# Designing a minibinder against a flavodoxin-like protein

The target, a flavodoxin-like fold domain-containing protein from Bacillales: MAFIFPLWWWHLPAMLKGYIDRVWNNGFAYGSNHLHHQHVLWVALAGVSKDQMKKRNYDEMITHLLNVGIADYCGVPNSKVEFLYETLDSHPGHYEMLLNQAYHLGLNYAKDH

The starting binder, 81 residues long: DDDDDDDDSDIAKAFLEGLLENFENSGPAIIVIAKSKKKGKGIVSLALVIDFSSFNGMSREEVLKKVSELIERARKELERQ

This is the structural model for those sequences.
């Protein structure tokens, strides 16, 4: 299972959060039941640089929320968060690097299964 | 001249292309593609949840076409609002 999304207000976008709230509910994803997926990958697209993200530990906070607060709580044993940075910078060299990084994230995820 | 495109959408498509290189139809995968458009127009949000369980038996190219159609349809719907 894999998610790719823009990071808005250091959090999941409303549409993704709404999906989780409505679908990953008690008796389906937690409580008397759990999710059956063995792996989840979260790819967060951040408009800021890596250094700006780390300055206030946003990367650690988001990683913990997704891996522990959501995935582990719902019984998914293997959860990983990956960040892509400066995604609003459309300079051609940087843009091509982002596309290549995203491609390899998908490729490596599929290969591990 | 295509710089008006959603960079997040292109990044999400590249991720999907990598994912599908070794896709085996082995189970459900959910991809949420949320798009924002920033070039002088303000922020336009697109979120799309794609459940790959509906794609069992499809070729890699058929899946890519289907996902691209879903993304484009969602983009057009947002622009109409």
């Amino acid at each position: 299972m894999a998610f790719i999304f823009p990071l808005w207000w250091w959090h999941l976008p409303a549409m993704l959060k709404g999906y989780i709230d409505r679908v990953w509910n008690n008796g389906f994803a937690y409580g008397s039941n759990h999710l059956h997926h063995q792996h989840v990958l979260w790819v967060a697209l951040a408009g800021v640089s890596k250094d700006q993200m780390k300055k206030r530990n946003y990367d650690e906070m988001i990683t913990h929320l997704l891996n522990v607060g959501i995935a582990d709580y719902c019984g998914v044993p293997n959860s990983k968060v990956e960040f892509l940075y400066e995604t609003l910078d459309s300079h051609p060299g940087h843009y091509e690097m982002l596309l290549n990084q995203a491609y390899h994230l998908g490729l490596n995820y599929a290969k591990d299964h | 001249d295509d710089d008006d495109d959603d960079d997040d959408s292109d990044i999400a498509k590249a991720f999907l292309e990598g994912l599908l290189e070794n896709f085996e139809n082995s189970g459900p995968a959910i991809i949420v593609i949320a798009k924002s458009k920033k070039k002088g127009k303000g922020i336009v949000s697109l979120a799309l949840v794609i459940d790959f369980s509906s794609f069992n038996g499809m070729s890699r190219e058929e899946v890519l076409k289907k996902v691209s159609e879903l993304i484009e349809r969602a983009r057009k719907e947002l622009e109409r609002q």

The site is largely hydrophobic. The binder's first helix lies between the target's N-terminal strand and a target helix bearing Tyr95, Ala102 and Tyr103. The binder's first strand pairs with that target strand, and its second faces target Met15 and Tyr19.

All structures and binding outcomes here are computed predictions, not measurements. Every swap is made in the binder, and each trial is compared with the parent, the best design so far.

## The second strand and the helix core

Trial 1. What does Ala47Leu do in the second strand?

Result: It is expected to hurt. Ala47 rests against target Met15, and with leucine the complex cannot be modelled reliably. The larger side chain may lack room in this parent.

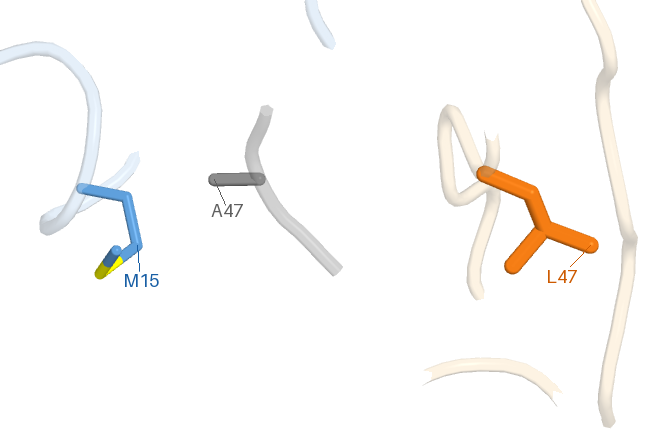
Ala47Leu on the parent's pose beside target Met15, with the old side chain gray, the new one orange and the target blue. Throughout, dashed lines are the polar contacts of just the one model drawn; a bond that most other predictions lack is treated as absent in the text.

Trial 2. How does Asp7Lys + Ala12Val + Phe15Lys fare?

Result: Computed binding falls sharply. In the parent, Asp7 touches target Tyr95, Ala12 touches target Ile4, and Phe15 fills a pocket including target Ile4, Val43, Ala102 and Leu105. No dependable pose remains. Burying lysine's charge is a likely cost, though no swap is isolated.

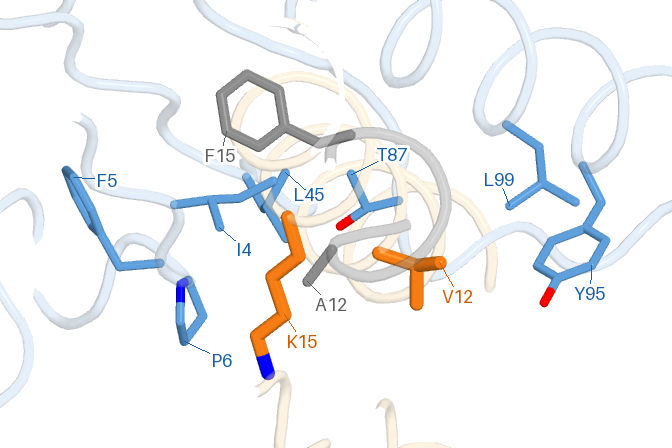
Phe15Lys and Ala12Val on the parent's pose, near target Ile4, Leu45 and Leu99.

Trial 3. What about Phe15His alone?

Result: The predicted effect is strongly negative, and the binder's placement becomes uncertain. Histidine keeps a ring but brings polar nitrogens, which probably suit this oily pocket poorly.

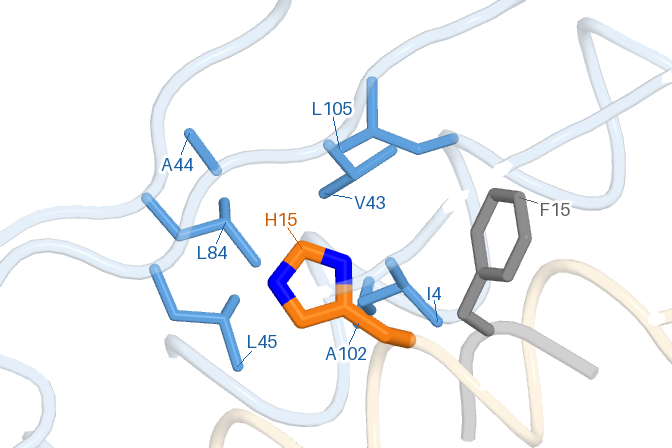
Phe15His on the parent's pose, among target Ile4, Val43, Ala102 and Leu105.

## The first strand and its surroundings

Trial 4. What follows from Pro28Lys in the first strand?

Result: Computed binding goes up, making this the parent. Pro28 sits against target His37, whereas lysine only grazes target Met1 and His37. Side-chain contacts do not explain the gain; removing proline may free the backbone to pair with the target strand.

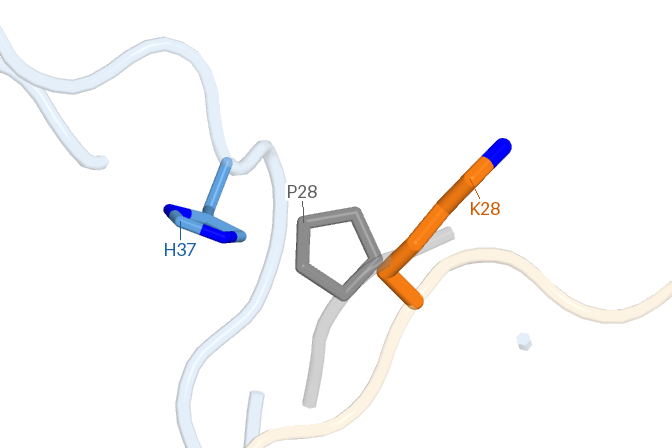
Pro28Lys beside target His37.

Trial 5. And Ile30Pro, further along that strand?

Result: The calculation disfavors it. Ile30 makes a backbone hydrogen bond with target Ala2, while proline, which has no amide hydrogen, simply leans on target Met1 and His37. Binder Gly18 also loses its backbone bond to target Leu107. Disrupted strand pairing is a plausible cause.

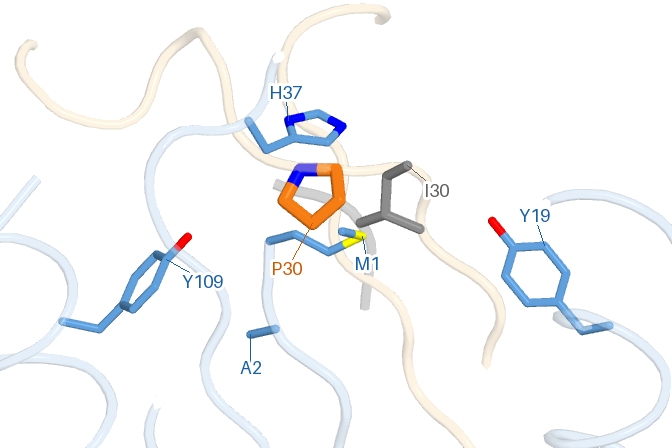
Ile30Pro near target Met1, Ala2 and His37.

Trial 6. How does Leu19Tyr + Ile31Val + Leu46Lys compare?

Result: The set is expected to help and is carried forward. Tyr19 takes over leucine's contacts with target Gly106, Tyr109 and Ala110, perhaps covering them more fully. Val31 loosens its contact with target Ile4, and binder Ala12 loses that contact. Position 46 only brushes target Met15, before and after. No single swap can take the credit.

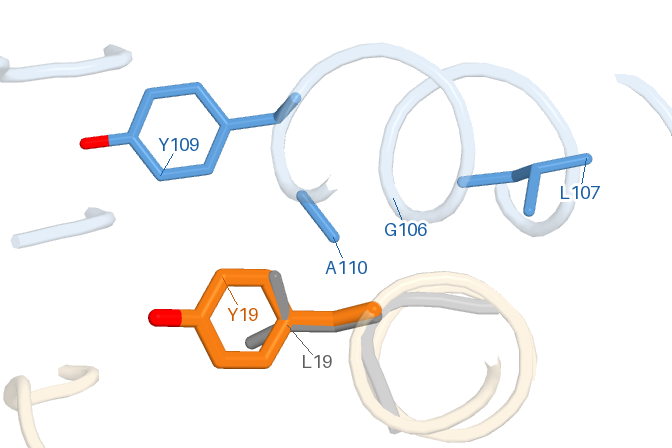
Leu19Tyr near target Gly106, Tyr109 and Ala110.

Trial 7. What happens with Ala14Gln + Glu21Lys + Ile30Pro?

Result: Computed binding drops steeply, with no trustworthy pose. In the parent, Ala14 touches target Leu99, Glu21 hydrogen-bonds to target Tyr103, and Ile30 pairs with target Ala2 and Ile4. Proline was already disfavored alone, and reversing the charge at 21 may add to the damage.

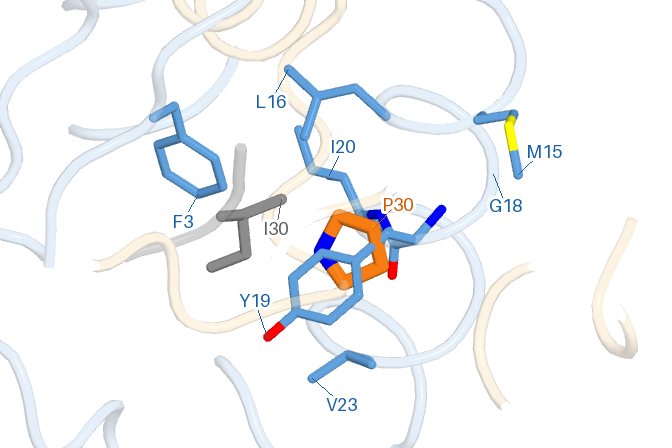
Ile30Pro on the parent's pose, near target Phe3 and Tyr19.

## Along the binder helix and across to the sheet

Trial 8. What does Ala14Leu do on the helix?

Result: Its predicted effect is negative. Leucine keeps target Leu99 and adds target Tyr103, but the strand pairing rearranges: binder Ala29 and Val31 bond to target Ala2, while Lys28 lets go, and Lys28 and Ile30 leave target Met1. That shift may outweigh the added contact.

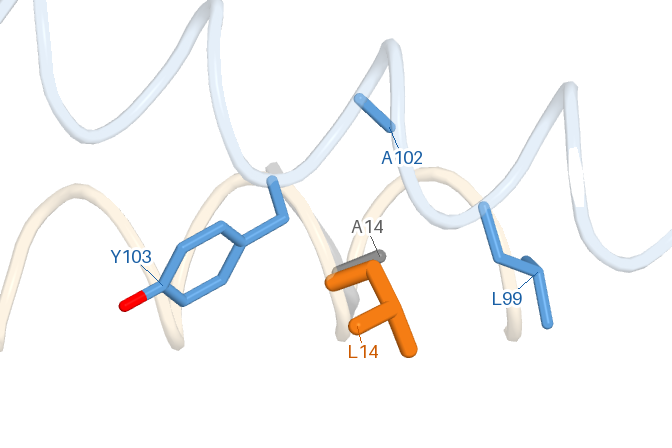
Ala14Leu beside target Leu99, Ala102 and Tyr103.

Trial 9. How about Asn22His, in the loop after the helix?

Result: Computed binding is essentially unchanged, so the parent stays. Asparagine skims target Leu107, Ala110 and Lys111, and histidine settles against Leu107. Closer contact at this rim seems to add little.

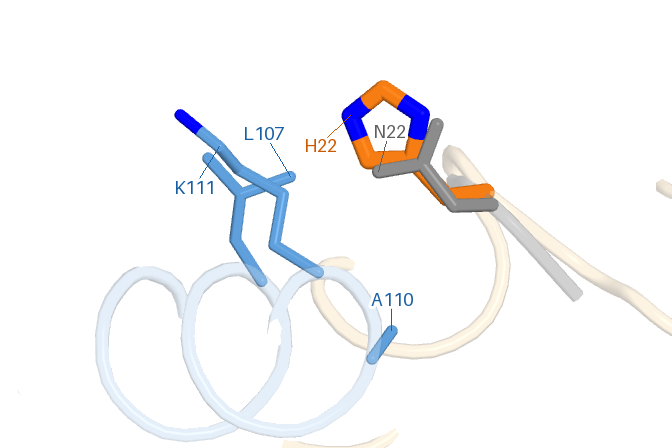
Asn22His near target Leu107, Ala110 and Lys111.

Trial 10. Where does Glu17Leu + Val32Thr + Val49Ala lead?

Result: It is strongly disfavored by the calculation, and the pose is uncertain. The parent's Glu17 lies against target Tyr103, Val32 against target Phe5, Pro6 and Pro13, and Val49 against target Tyr19. A hydroxyl at 32 and a smaller side chain at 49 could each weaken hydrophobic packing.

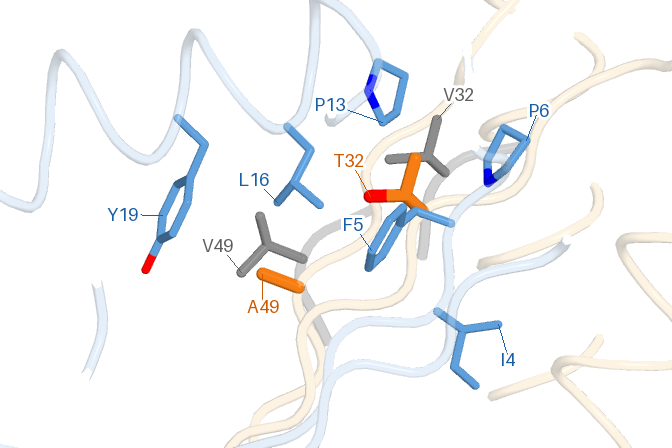
Val32Thr and Val49Ala near target Phe5, Pro6, Pro13 and Tyr19.

Trial 11. What comes of Ile11Asn + Glu21Arg + Glu24Tyr?

Result: The set is expected to hurt badly and yields no reliable complex. Ile11 nestles against target Leu45, Thr87 and Leu98, a poor setting for a polar amide. Glu21, the partner of target Tyr103, again turns positive, while Glu24 only skims target His113. The first two swaps are the likelier causes.

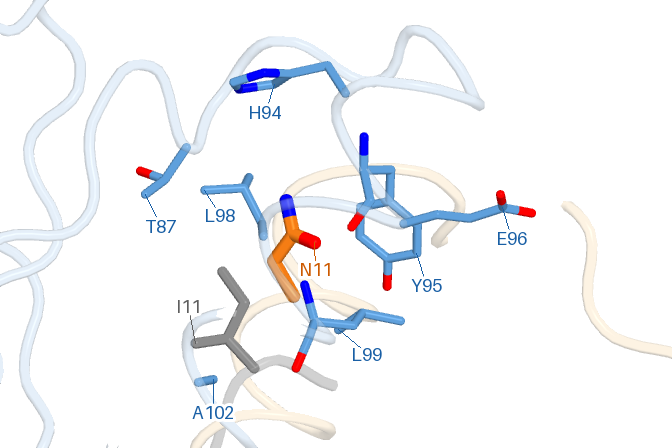
Ile11Asn on the parent's pose, near target Thr87, Tyr95 and Leu98.

Trial 12. What does Ala14Gln do by itself?

Result: The predicted effect is neutral, and the swap is not kept. Glutamine maintains the contact with target Leu99, though binder Asp7 leaves target Tyr95. This suggests that trial 7's loss came mainly from its other swaps.

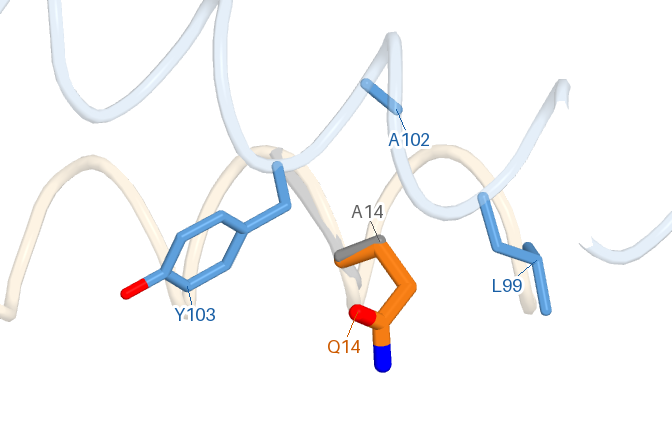
Ala14Gln beside target Leu99, Ala102 and Tyr103.

Trial 13. How does Ala14Ile + Val31Met + Val32Trp turn out?

Result: Computed binding goes far down. Ile14 adds target Ala102 and Tyr103, and Met31 grazes target Ala2 and Ile4. Trp32 trades valine's packing and its backbone bond to target Ile4 for contact with target Met15 and Leu16, perhaps because the ring is too large. Binder Asp10, Glu17 and Lys28 also lose packing.

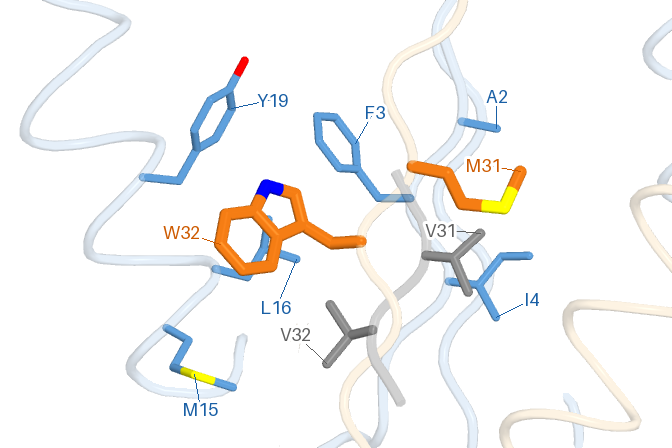
Val32Trp and Val31Met near target Ile4, Met15 and Leu16, with the parent laid onto the new pose.

Trial 14. And Ile11Pro + Ala14Glu + Val32Ala?

Result: The predicted effect is heavily negative, leaving no credible pose. Proline may distort the helix where Ile11 meets target Leu45, glutamate puts charge beside target Leu99, and alanine offers less surface to target Phe5 and Pro6. Their shares cannot be separated.

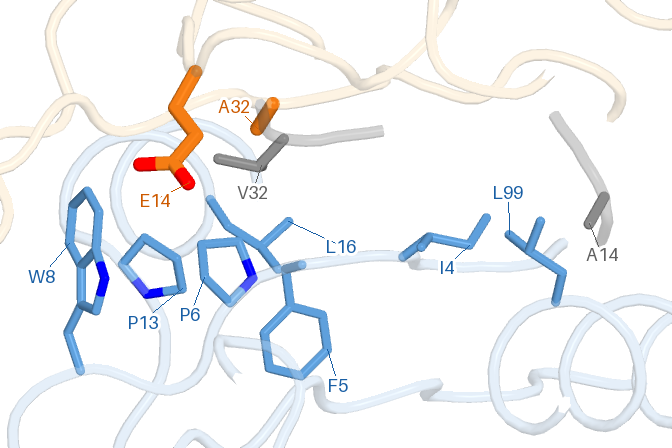
Val32Ala and Ala14Glu on the parent's pose, near target Phe5, Pro6 and Leu99.

## The loops and the hydrophobic core

Trial 15. What is the effect of Asp10Glu + Asn22Gly + Lys46Ser?

Result: The calculation strongly disfavors it and cannot place the binder with confidence. Asp10 hydrogen-bonds to target Tyr95, and a longer side chain might spoil that geometry. Asn22 and Lys46 hardly meet the target, so contacts say little about their role.

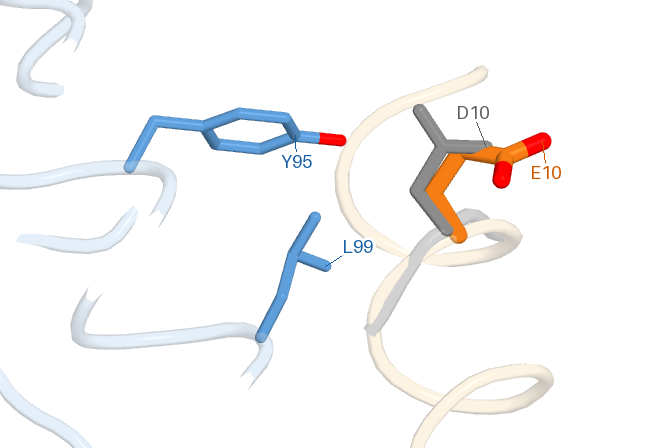
Asp10Glu near target Tyr95 and Leu99.

Trial 16. How does Asp6Glu + Phe15Leu + Ala47Leu fare?

Result: Computed binding rises, and this becomes the parent. Glu6 newly brushes target Leu88. Leu15 keeps target Ile4, Val43 and Ala102, a smaller footprint than phenylalanine's, while Leu47 extends from target Met15 to target Leu16 and Tyr19. Binder Leu16 gains target Ile4, and binder Val32 and Ser45 gain target Met15, though Asp7 leaves target Tyr95.

Ala47Leu alone was disfavored in trial 1. The smaller residue at 15 may let the binder settle differently, but the swaps inherited since then could also matter.

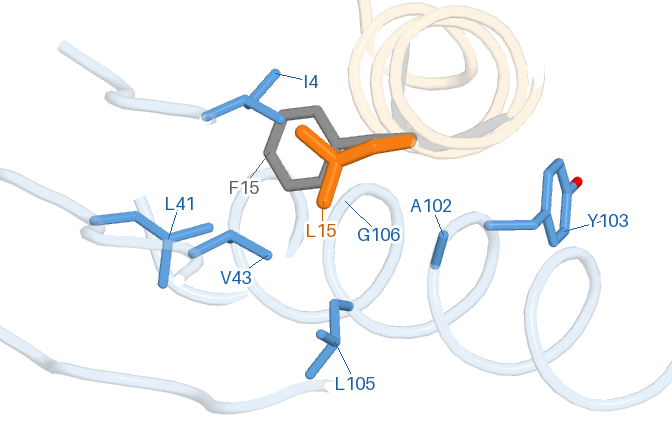
Phe15Leu among target Ile4, Val43, Ala102 and Leu105.

Trial 17. What does Gly40Ser do in the loop between the strands?

Result: It is expected to hurt. Neither residue holds a lasting target contact, yet binder Val32 loses target Met15. The effect is presumably indirect, perhaps through a turn that needs glycine's flexibility.

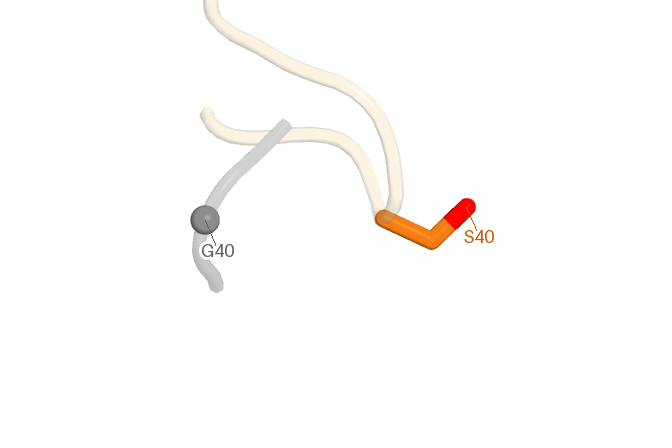
Gly40Ser, with the parent laid onto the new pose and no target residue close enough to draw.

Trial 18. What happens with Asp10Asn + Leu15His + Ala34Val?

Result: Computed binding goes down sharply. Asn10 keeps the hydrogen bond to target Tyr95 but not the packing, and Val34 loses alanine's contact with target Trp8. His15 bonds to the backbone of target Ala102 and Gly106 but leaves target Val43. The pose shifts, pulling binder Ile11 off target Thr87 and binder Leu16 off target Ile4. As in trial 3, a polar ring may be costly here.

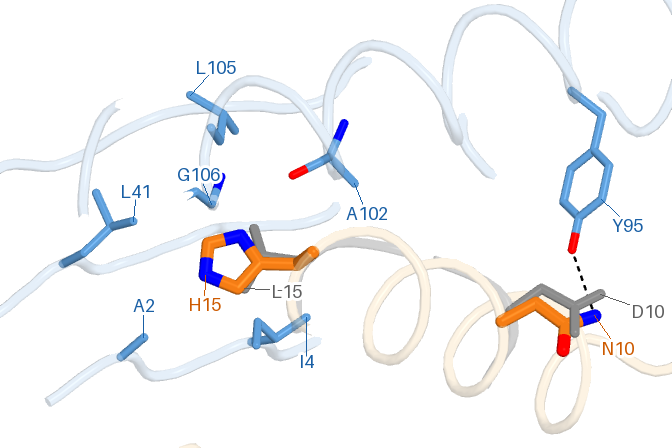
Leu15His and Asp10Asn near target Ile4, Tyr95, Ala102 and Gly106.

## The whole interface

The best design comes from trial 16 and carries Asp6Glu + Phe15Leu + Leu19Tyr + Pro28Lys + Ile31Val + Leu46Lys + Ala47Leu. Its predicted binding is far better than the start's, and its interface is modelled with confidence.

Its sequence: DDDDDEDDSDIAKALLEGYLENFENSGKAIVVIAKSKKKGKGIVSKLLVIDFSSFNGMSREEVLKKVSELIERARKELERQ

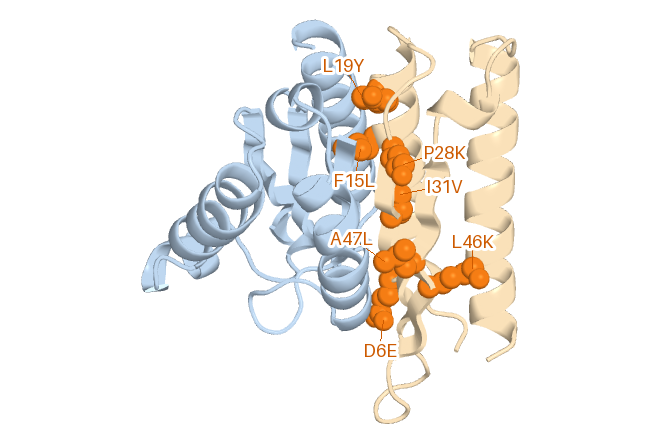
The final complex, with the target pale blue, the binder pale orange and side chains that differ from the start as orange spheres.

The predictions favor a binder helix with nonpolar side chains at 11 and 15, facing target Leu45, Ile4 and Val43, and Tyr19 over target Gly106 and Tyr109. They favor keeping Asp10 and Glu21 as hydrogen-bond partners for target Tyr95 and Tyr103. Position 14 accepts alanine or glutamine.

In the sheet, they favor lysine over proline at 28, backbone pairing through Ile30 and Val32, and Leu47 and Val49 against the target's Met15 to Tyr19 helix, with Leu47 favored only in combination. Several of these preferences rest on grouped swaps and remain tentative. The calculations argue against polar or charged residues at 15, proline at 30, leucine at 14, serine at 40 and, less certainly, replacing Ile11 or Val32.